The target is the large ribosomal subunit protein eL24 from a Thermoplasmatota archaeon. Its binding site centres on a β-strand whose backbone is open to pairing, together with the loops at either end. The binder is an 84-residue miniprotein.

Target sequence: MPERRECSFCGEPIEPGTGKQYIKNTGKVFHFCSNKCRKNLLNLDRKARETRWTRRYAQDKAIETYRKKGTEEEEKKKIEKKTD

Starting binder sequence: DPEFDKDDNYILIEMDGDRMDAVLGKVDKKKGTITYFTYRDVTEELVYRIIDEAAKNGFSDAAIKRAAEIMFENLAYIEKLKNQ

The two are predicted to dock like this:
Amino acid sequence: MPERRECSFCGEPIEPGTGKQYIKNTGKVFHFCSNKCRKNLLNLDRKARETRWTRRYAQDKAIETYRKKGTEEEEKKKIEKKTD
Amino acid sequence: DPEFDKDDNYILIEMDGDRMDAVLGKVDKKKGTITYFTYRDVTEELVYRIIDEAAKNGFSDAAIKRAAEIMFENLAYIEKLKNQ
């Protein structure tokens, strides 16, 4: 199987030969499985936890057994995993 | 972090079945507008035209290089699918 790209917003694997690649003028590349995820991350400033949390909830719960589901620390227009 | 990068231009590449499309988004920060250059059914010949258009419109060398690499990788994969 070809290497798998993962969606930069929802974290789901992207089938090889599909998906979208968004390239900033800096040369940084984001991968998306759908327009929905691209819009959520780039255009609507949607909190990753708001959308990703509902989709990833069971998996995160199994890995992080404390307060993860009861506490959301997302901000509206913030690249939360970038540099802080 | 609400501040834009100085270089807000971007390149979007989409794999859609066994075809690839591309978009150059040229951002005019002073007017707050985006001019789109859209390419459908991108083949190897068209990649060179996309690169030239991006260079003429002030896209960074880093973004252009990454886009070209991705488009050629995507095209190689499309060819592999045809031969299966």

In the starting design, binder N9, I11, I13 and M15 form backbone hydrogen bonds with target N25, I23, Q21 and G19, respectively. The binder's second helix lies alongside, setting I70 against target Q21, I23 and V29. All structures and effects here come from computation and interface scoring, not from experiment. Each mutant is compared with the baseline, the best design so far, which is initially the starting binder.

## Mutant 1: S60→L

Binder S60, in a loop, rests against target N25 and hydrogen-bonds to it through both side chain and backbone. Leucine here leaves the score essentially unchanged. It keeps the packing and the bond from its own backbone, so the bonds made by the serine hydroxyl appear dispensable.

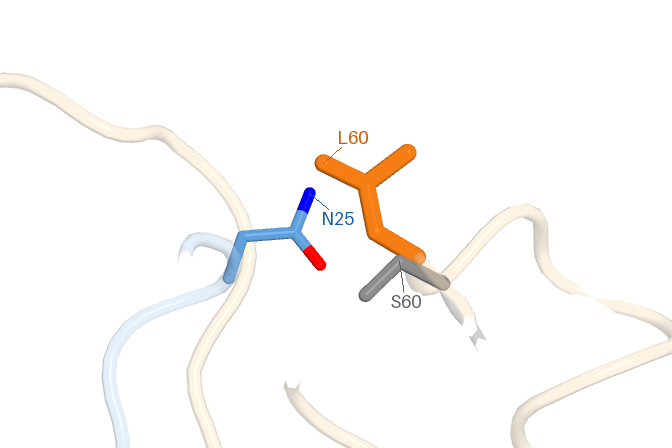
S60→L beside target N25, with the old side chain in gray, the new one in orange and target residues in blue. The close-ups each come from a single predicted structure, whose polar contacts are dashed; the text follows the consensus of the predictions, so the two can differ.

## Mutant 2: P2→Q, D5→Q, A63→M

Binder P2 and D5 lie in the N-terminal loop and have no lasting contact with the target, while A63, on the second helix, touches target N25. The mutant is level with the baseline. M63 extends to target I23 and K24, but binder N9 stops packing against target N25, and the glutamines only graze the surface. Small gains and losses may cancel.

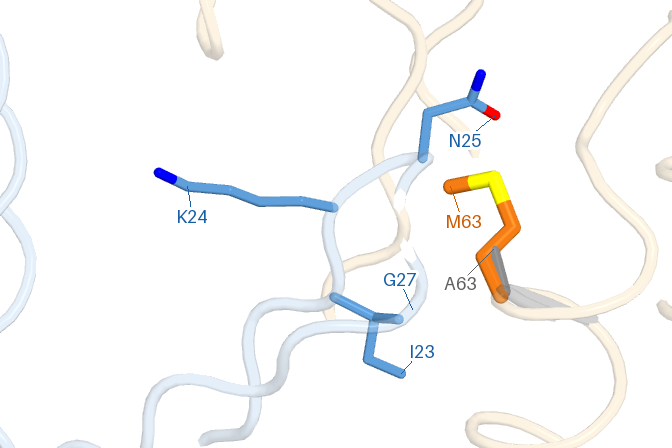
A63→M with target I23, K24, N25 and G27, the old binder overlaid on the new pose.

## Mutant 3: N9→D, M15→Q, A63→M

Binder N9 and A63 both meet target N25. M15, on the first strand, lies against target G17 and T18 and pairs with G19. Replacing all three has no appreciable effect on predicted stability. Q15 retains its contacts and adds a hydrogen bond to target R5, and M63 again reaches target I23 and K24. These gains are perhaps offset at target N25, where binder D9 and S60 each lose packing and a backbone hydrogen bond.

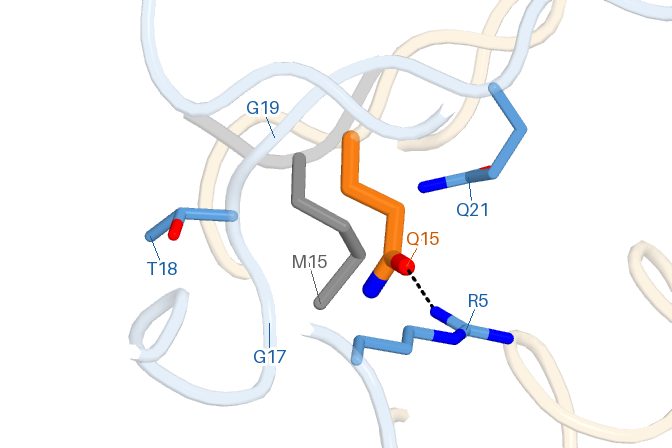
M15→Q among target R5, G17, T18, G19 and Q21.

## Mutant 4: D7→N, M15→H, Y77→H

Binder D7 is a loop residue without a steady partner, M15 covers target G17 and T18, and Y77, on the second helix, lies against target P2, P16 and G17. By the score, this mutant is equivalent to the baseline. H15 preserves the methionine's contacts, whereas the smaller ring of H77 holds only target P16. Binder F4 settles against target Y22 and L42, which may compensate.

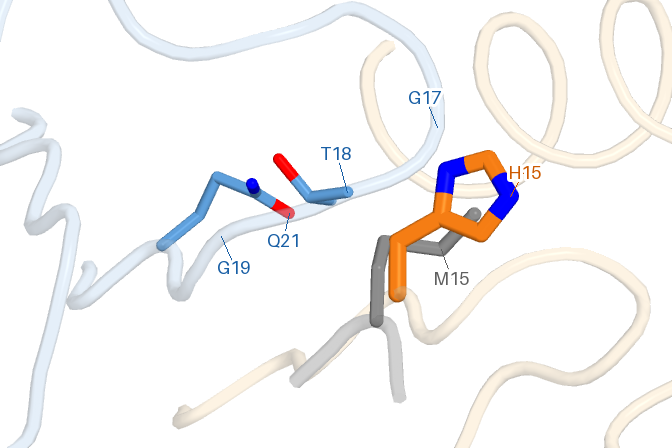
M15→H beside target G17, T18, G19 and Q21.

## Mutant 5: D1→W, L12→W, I13→Y

Binder D1 has no regular contact. On the paired strand, L12 leans on target Y22, and I13 touches target I23 while bonding to the Q21 backbone. The three aromatic substitutions are predicted to destabilize the complex severely. W12 scarcely reaches the target, Y13 keeps its backbone bond but packs against target Q21 instead, and binder I11 also loses its packing with target I23. Bulky rings probably fit poorly along this seam, although no single mutation can be blamed.

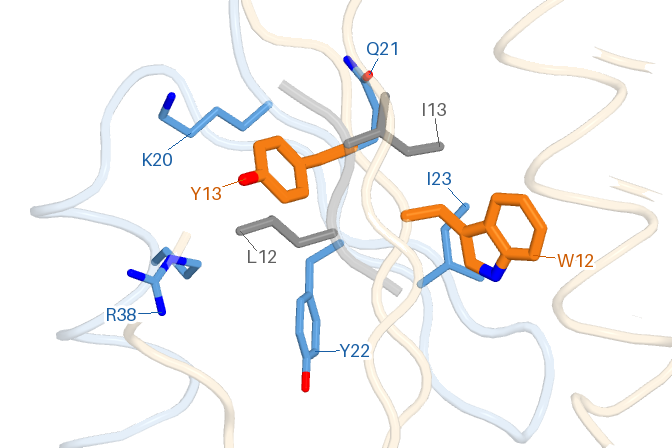
I13→Y and L12→W with target K20, Q21, Y22, I23 and R38.

## Mutant 6: I11→N, L12→M, M15→S

All three positions are on the binder's first strand: I11 pairs with and packs against target I23, L12 meets target Y22, and M15 lies along target G17 to G19. The mutant is far inferior by the score. No reliable pose emerges, so its contacts cannot be described. Asparagine and serine remove nonpolar surface, and asparagine favors strands less than isoleucine does, either of which could undermine the pairing.

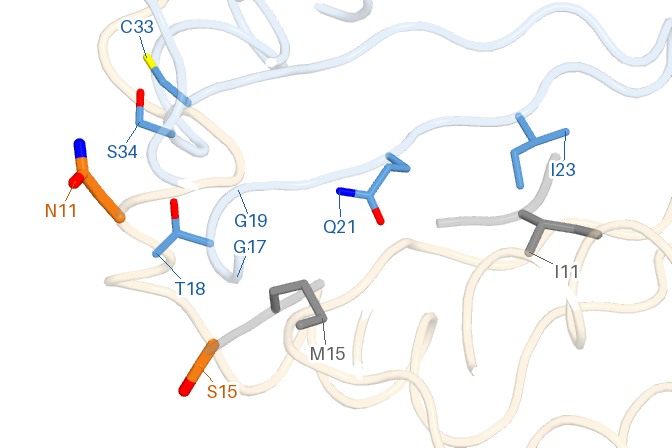
M15→S and I11→N overlaid on the baseline pose, with target G17, T18, G19, Q21, I23, C33 and S34.

## Mutant 7: D1→E, D7→M, M15→H

Binder D1 and D7 have no steady partners, and M15 sits against target G17 and T18. Predicted stability stays about where it was. Neither new loop residue engages the target, and H15 again keeps the packing and the bond to target G19. Because that bond joins two backbones, it can plausibly survive a change of side chain.

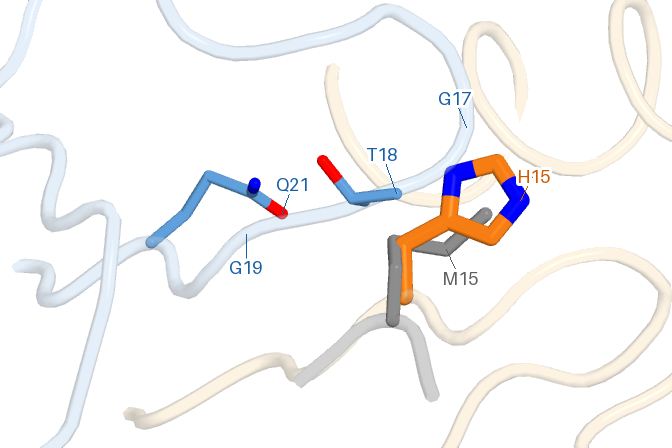
M15→H against target G17, T18, G19 and Q21.

## Mutant 8: D7→Y, L12→I, A62→N

Binder D7 is unengaged, L12 contacts target Y22, and A62, on the second helix, skims target T26 and G27. The combination is neutral by the score. Each new residue behaves much like the old one, and binder Y77 gains a contact with target M1. Isoleucine matches leucine in size and hydrophobicity, which likely explains its fit against target Y22.

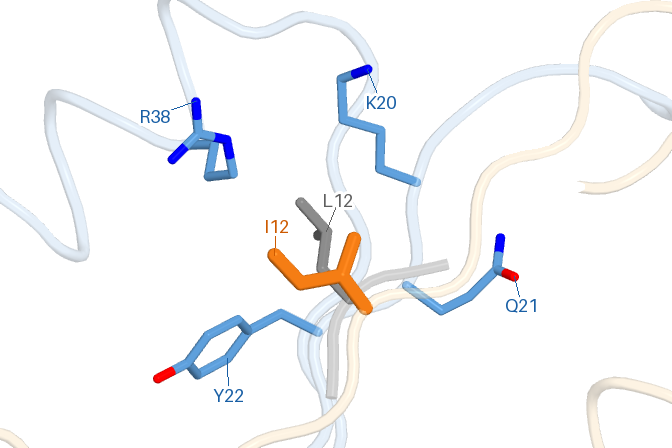
L12→I with target K20, Q21, Y22 and R38.

## Mutant 9: A63→V

The small helix residue A63 of the binder touches only target N25. Valine is predicted neither to stabilize nor to destabilize the complex. It adds contacts with target I23 and K24, and the pose shifts, suggesting that the extra bulk is accommodated without net benefit.

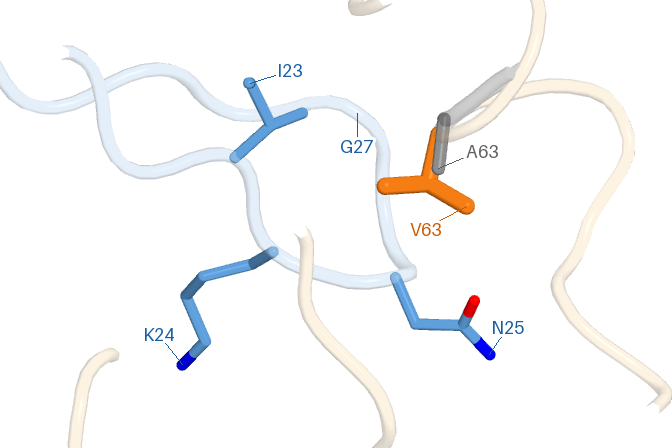
A63→V beside target I23, K24, N25 and G27.

## Mutant 10: I11→T, E14→T, Y77→V

Binder I11 grips target I23, E14 on the same strand forms a salt bridge with target K20, and Y77 covers target P2, P16 and G17. A large destabilization is predicted, and the complex cannot be modelled with confidence. Threonine cannot make the salt bridge, and all three replacements are smaller than the originals. Weakening several parts of the interface at once is a likely cause, though their shares are unknown.

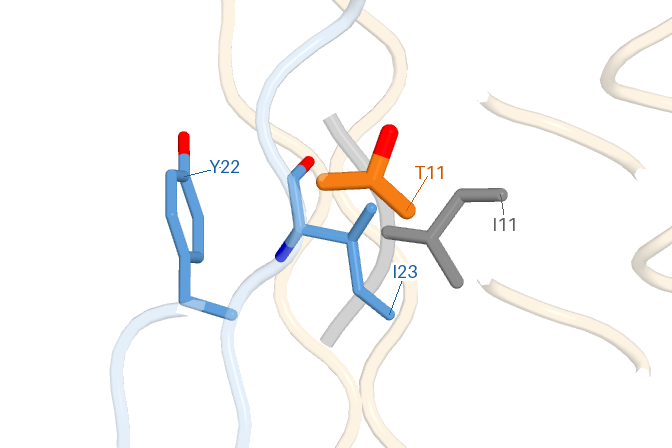
I11→T with target Y22 and I23.

## Mutant 11: D5→P

Binder D5, in the N-terminal loop, makes no persistent contact. Proline in its place is predicted to stabilize the complex, and this mutant becomes the baseline. P5 packs against L42 on a target helix, and its neighbors engage as well: the backbone of binder E3 hydrogen-bonds to target R38, and binder F4 lies against target Y22 and R38.

The gain belongs to this one mutation. Proline replaces a charge with a nonpolar ring suited to a leucine partner. It also restricts the backbone, which may hold the loop in a shape that fits the target.

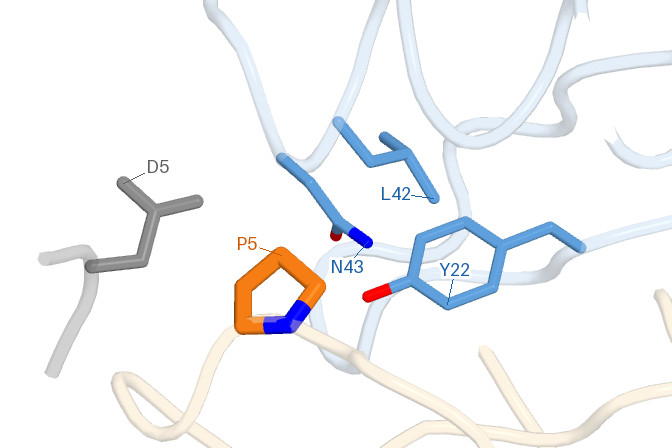
D5→P with target Y22, L42 and N43, the old binder overlaid on the new pose.

## Mutant 12: P2→F, Y10→G, K80→M

In the new baseline, binder P2 has no steady partner, Y10 on the first strand rests on target Y22, and K80 on the second helix brushes target M1. The mutant is inferior by the score. F2 lies against target N35 and R38, while binder F4 loses R38. G10 hardly meets target Y22, which binder P5 now contacts, and M80 packs against target M1. Rearrangement of the loop may be the cost, but this mutant cannot separate the three effects.

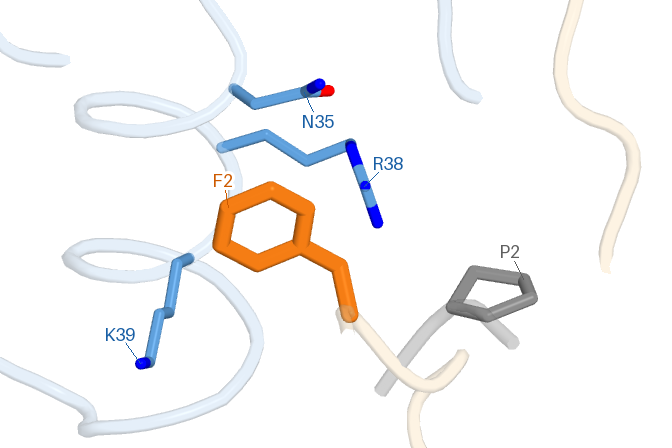
P2→F near target N35, R38 and K39.

## Mutant 13: P2→F

Here binder P2, which lacks a lasting contact, is replaced alone. The mutation is predicted to destabilize the complex. F2 only grazes target R38, and the backbone bond from binder E3 to that arginine disappears. Proline may help shape the loop even without a partner of its own. P2→F could therefore account for the preceding result without any harm from the other two mutations.

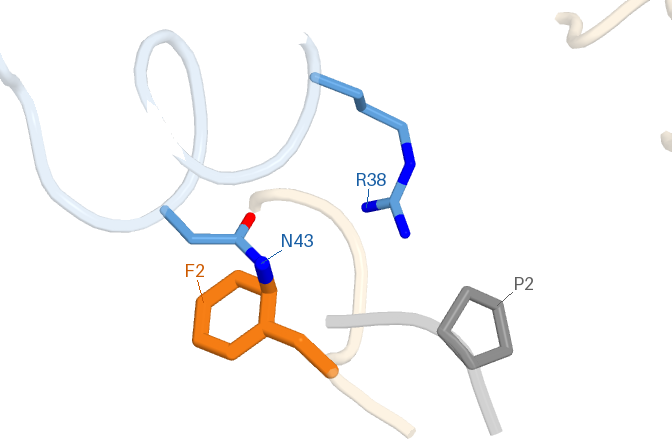
P2→F with target R38 and N43, the old binder overlaid on the new pose.

## Mutant 14: I11→L, S60→Y, A63→H

Binder I11 pairs with target I23, and the small residues S60 and A63 both touch target N25. By the score, the result is inferior to the baseline. L11 keeps the isoleucine's contacts. Y60 loses all hydrogen bonding to target N25, although H63 bonds to that residue's backbone. Binder D7 gains a salt bridge with target K24, but binder E3 and F4 release target R38, and F4 also leaves target Y22. Two rings may crowd target N25 and disturb how the binder sits.

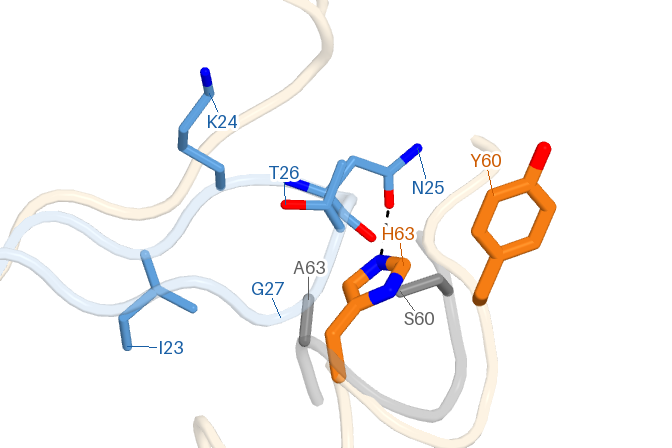
A63→H and S60→Y with target I23, K24, N25, T26 and G27.

## Mutant 15: D1→S, P2→F, A63→V

Binder D1 and P2 have no steady contacts, and A63 touches target N25. The score is about the same as the baseline's. In a shifted pose, S1 stays free, F2 finds target L44, V63 adds target I23 and K24, and binder R66 also reaches target I23. Binder E3 and F4 lose target R38, and P5 loses target L42. The new packing may make up for the penalty that P2→F carries alone.

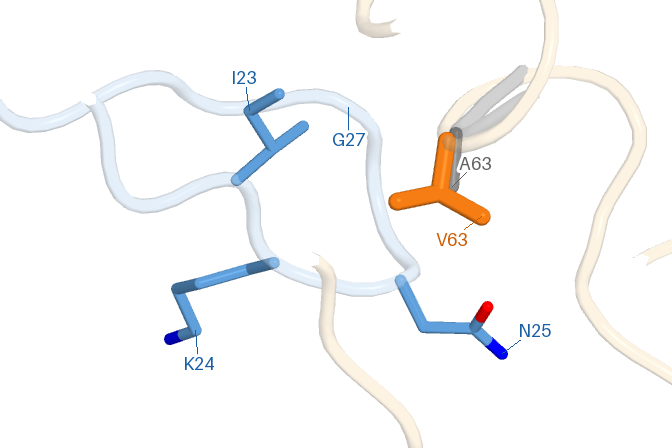
A63→V with target I23, K24, N25 and G27, the old binder overlaid on the new pose.

## Mutant 16: A63→Q

Binder A63, next to target N25, is given a longer, polar side chain. No clear change in stability is predicted. Q63 hydrogen-bonds to the backbone of target K24, and binder D7 forms a salt bridge with the same lysine. Meanwhile, binder N9 and S60 lose backbone bonds to target N25, so one set of polar contacts seems to be traded for another.

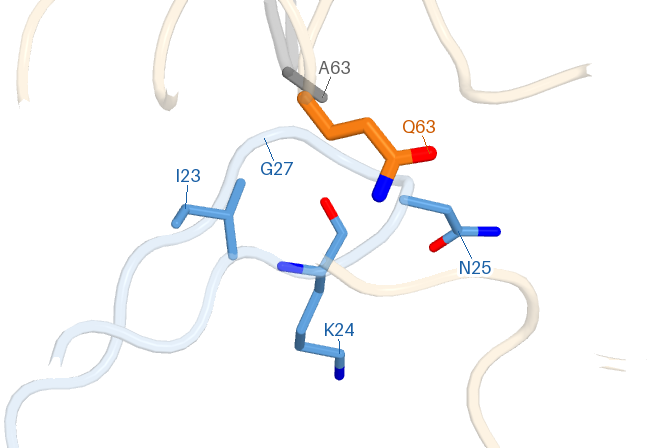
A63→Q beside target I23, K24, N25 and G27.

## Mutant 17: A63→V

Valine again replaces binder A63 at target N25, now with P5 in place. The mutant ties with the baseline. V63 spreads onto target I23 and K24 as before, and the added contact does not explain why the score stands still.

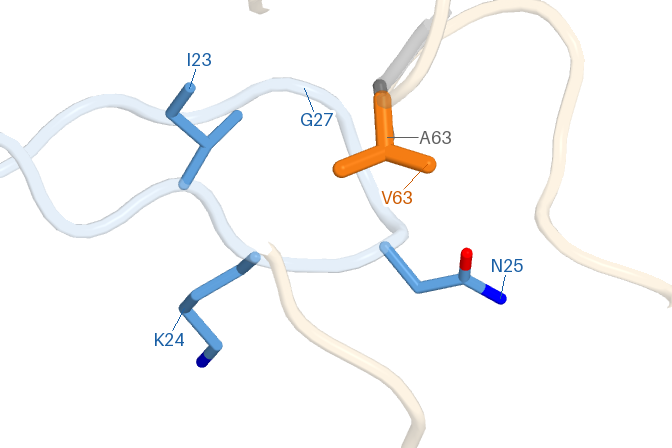
A63→V against target I23, K24, N25 and G27.

## Mutant 18: E3→L, N9→D, Y10→W

The backbone of binder E3 bonds to target R38 and N43, N9 pairs with target N25, and Y10 lies on target Y22. These mutations make little difference to the score. All three replacements keep those contacts, probably because the hydrogen bonds use main-chain atoms and tryptophan is also aromatic. Binder P5 takes over from F4 at target Y22.

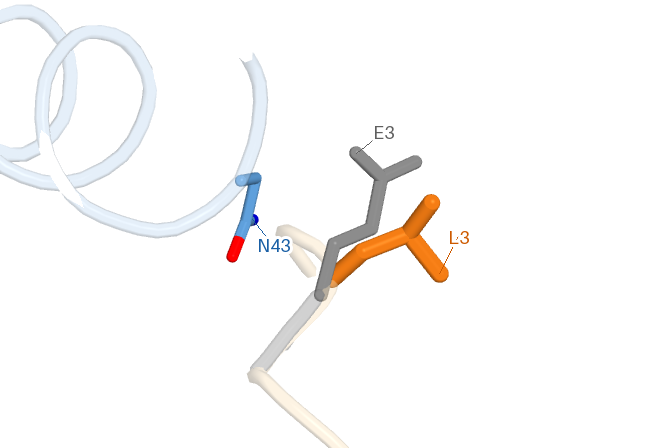
E3→L beside target N43.

## Mutant 19: D1→S, E3→D, Y10→G

Binder D1 is free, E3 holds target R38 and N43 through its backbone, and Y10 contacts target Y22. This mutant is superior by the score and becomes the baseline. S1 remains unengaged, while D3 packs against target K39 and bonds to target N43 through both backbone and side chain. The backbone of binder P2 now bonds to target R38, and binder L12 replaces F4 against that arginine. G10 makes only glancing contact, and binder P5 gains target Y22.

The shorter aspartate may suit the distance to target N43, and removing the binder's tyrosine may let the loop settle closer. None of the three mutations is tested alone, so the credit remains shared.

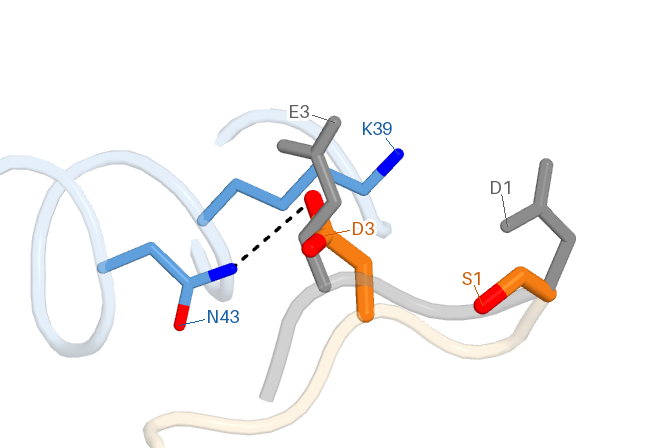
E3→D and D1→S with target K39 and N43.

## The resulting design

Mutant 19 is the best design overall. It carries D1→S, E3→D, D5→P and Y10→G, is far superior to the starting binder by the score, and has a confidently modelled interface.

Final binder sequence: SPDFPKDDNGILIEMDGDRMDAVLGKVDKKKGTITYFTYRDVTEELVYRIIDEAAKNGFSDAAIKRAAEIMFENLAYIEKLKNQ

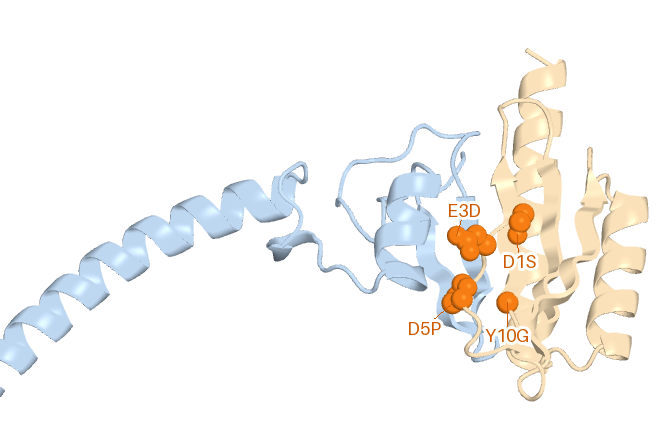
The final complex, with the target in pale blue, the binder in pale orange and side chains that differ from the start as orange spheres.

## What the target asks of a binder

The predictions favor a binder strand paired with target G19 to N25, with medium-sized aliphatic side chains at positions 11 to 13 against target Y22 and I23. Binder E14 adds a salt bridge to target K20. The second helix supplies nonpolar I70, polar partners E73 and N74 for target R5, and a ring at position 77, although the first three are never varied. Combinations that put large aromatics or small polar residues on the strand fare worst.

The predicted gains come from seating the binder's N-terminal loop against target Y22 and the helix bearing R38, K39, L42 and N43. Proline at binder position 5 has the clearest support, and aspartate at 3 is favored in company with serine at 1 and glycine at 10. Phenylalanine at binder position 2 is best avoided, as, less certainly, are rings at both 60 and 63. Methionine, valine and glutamine at 63 are tolerated, but their extra contacts bring no predicted gain in stability.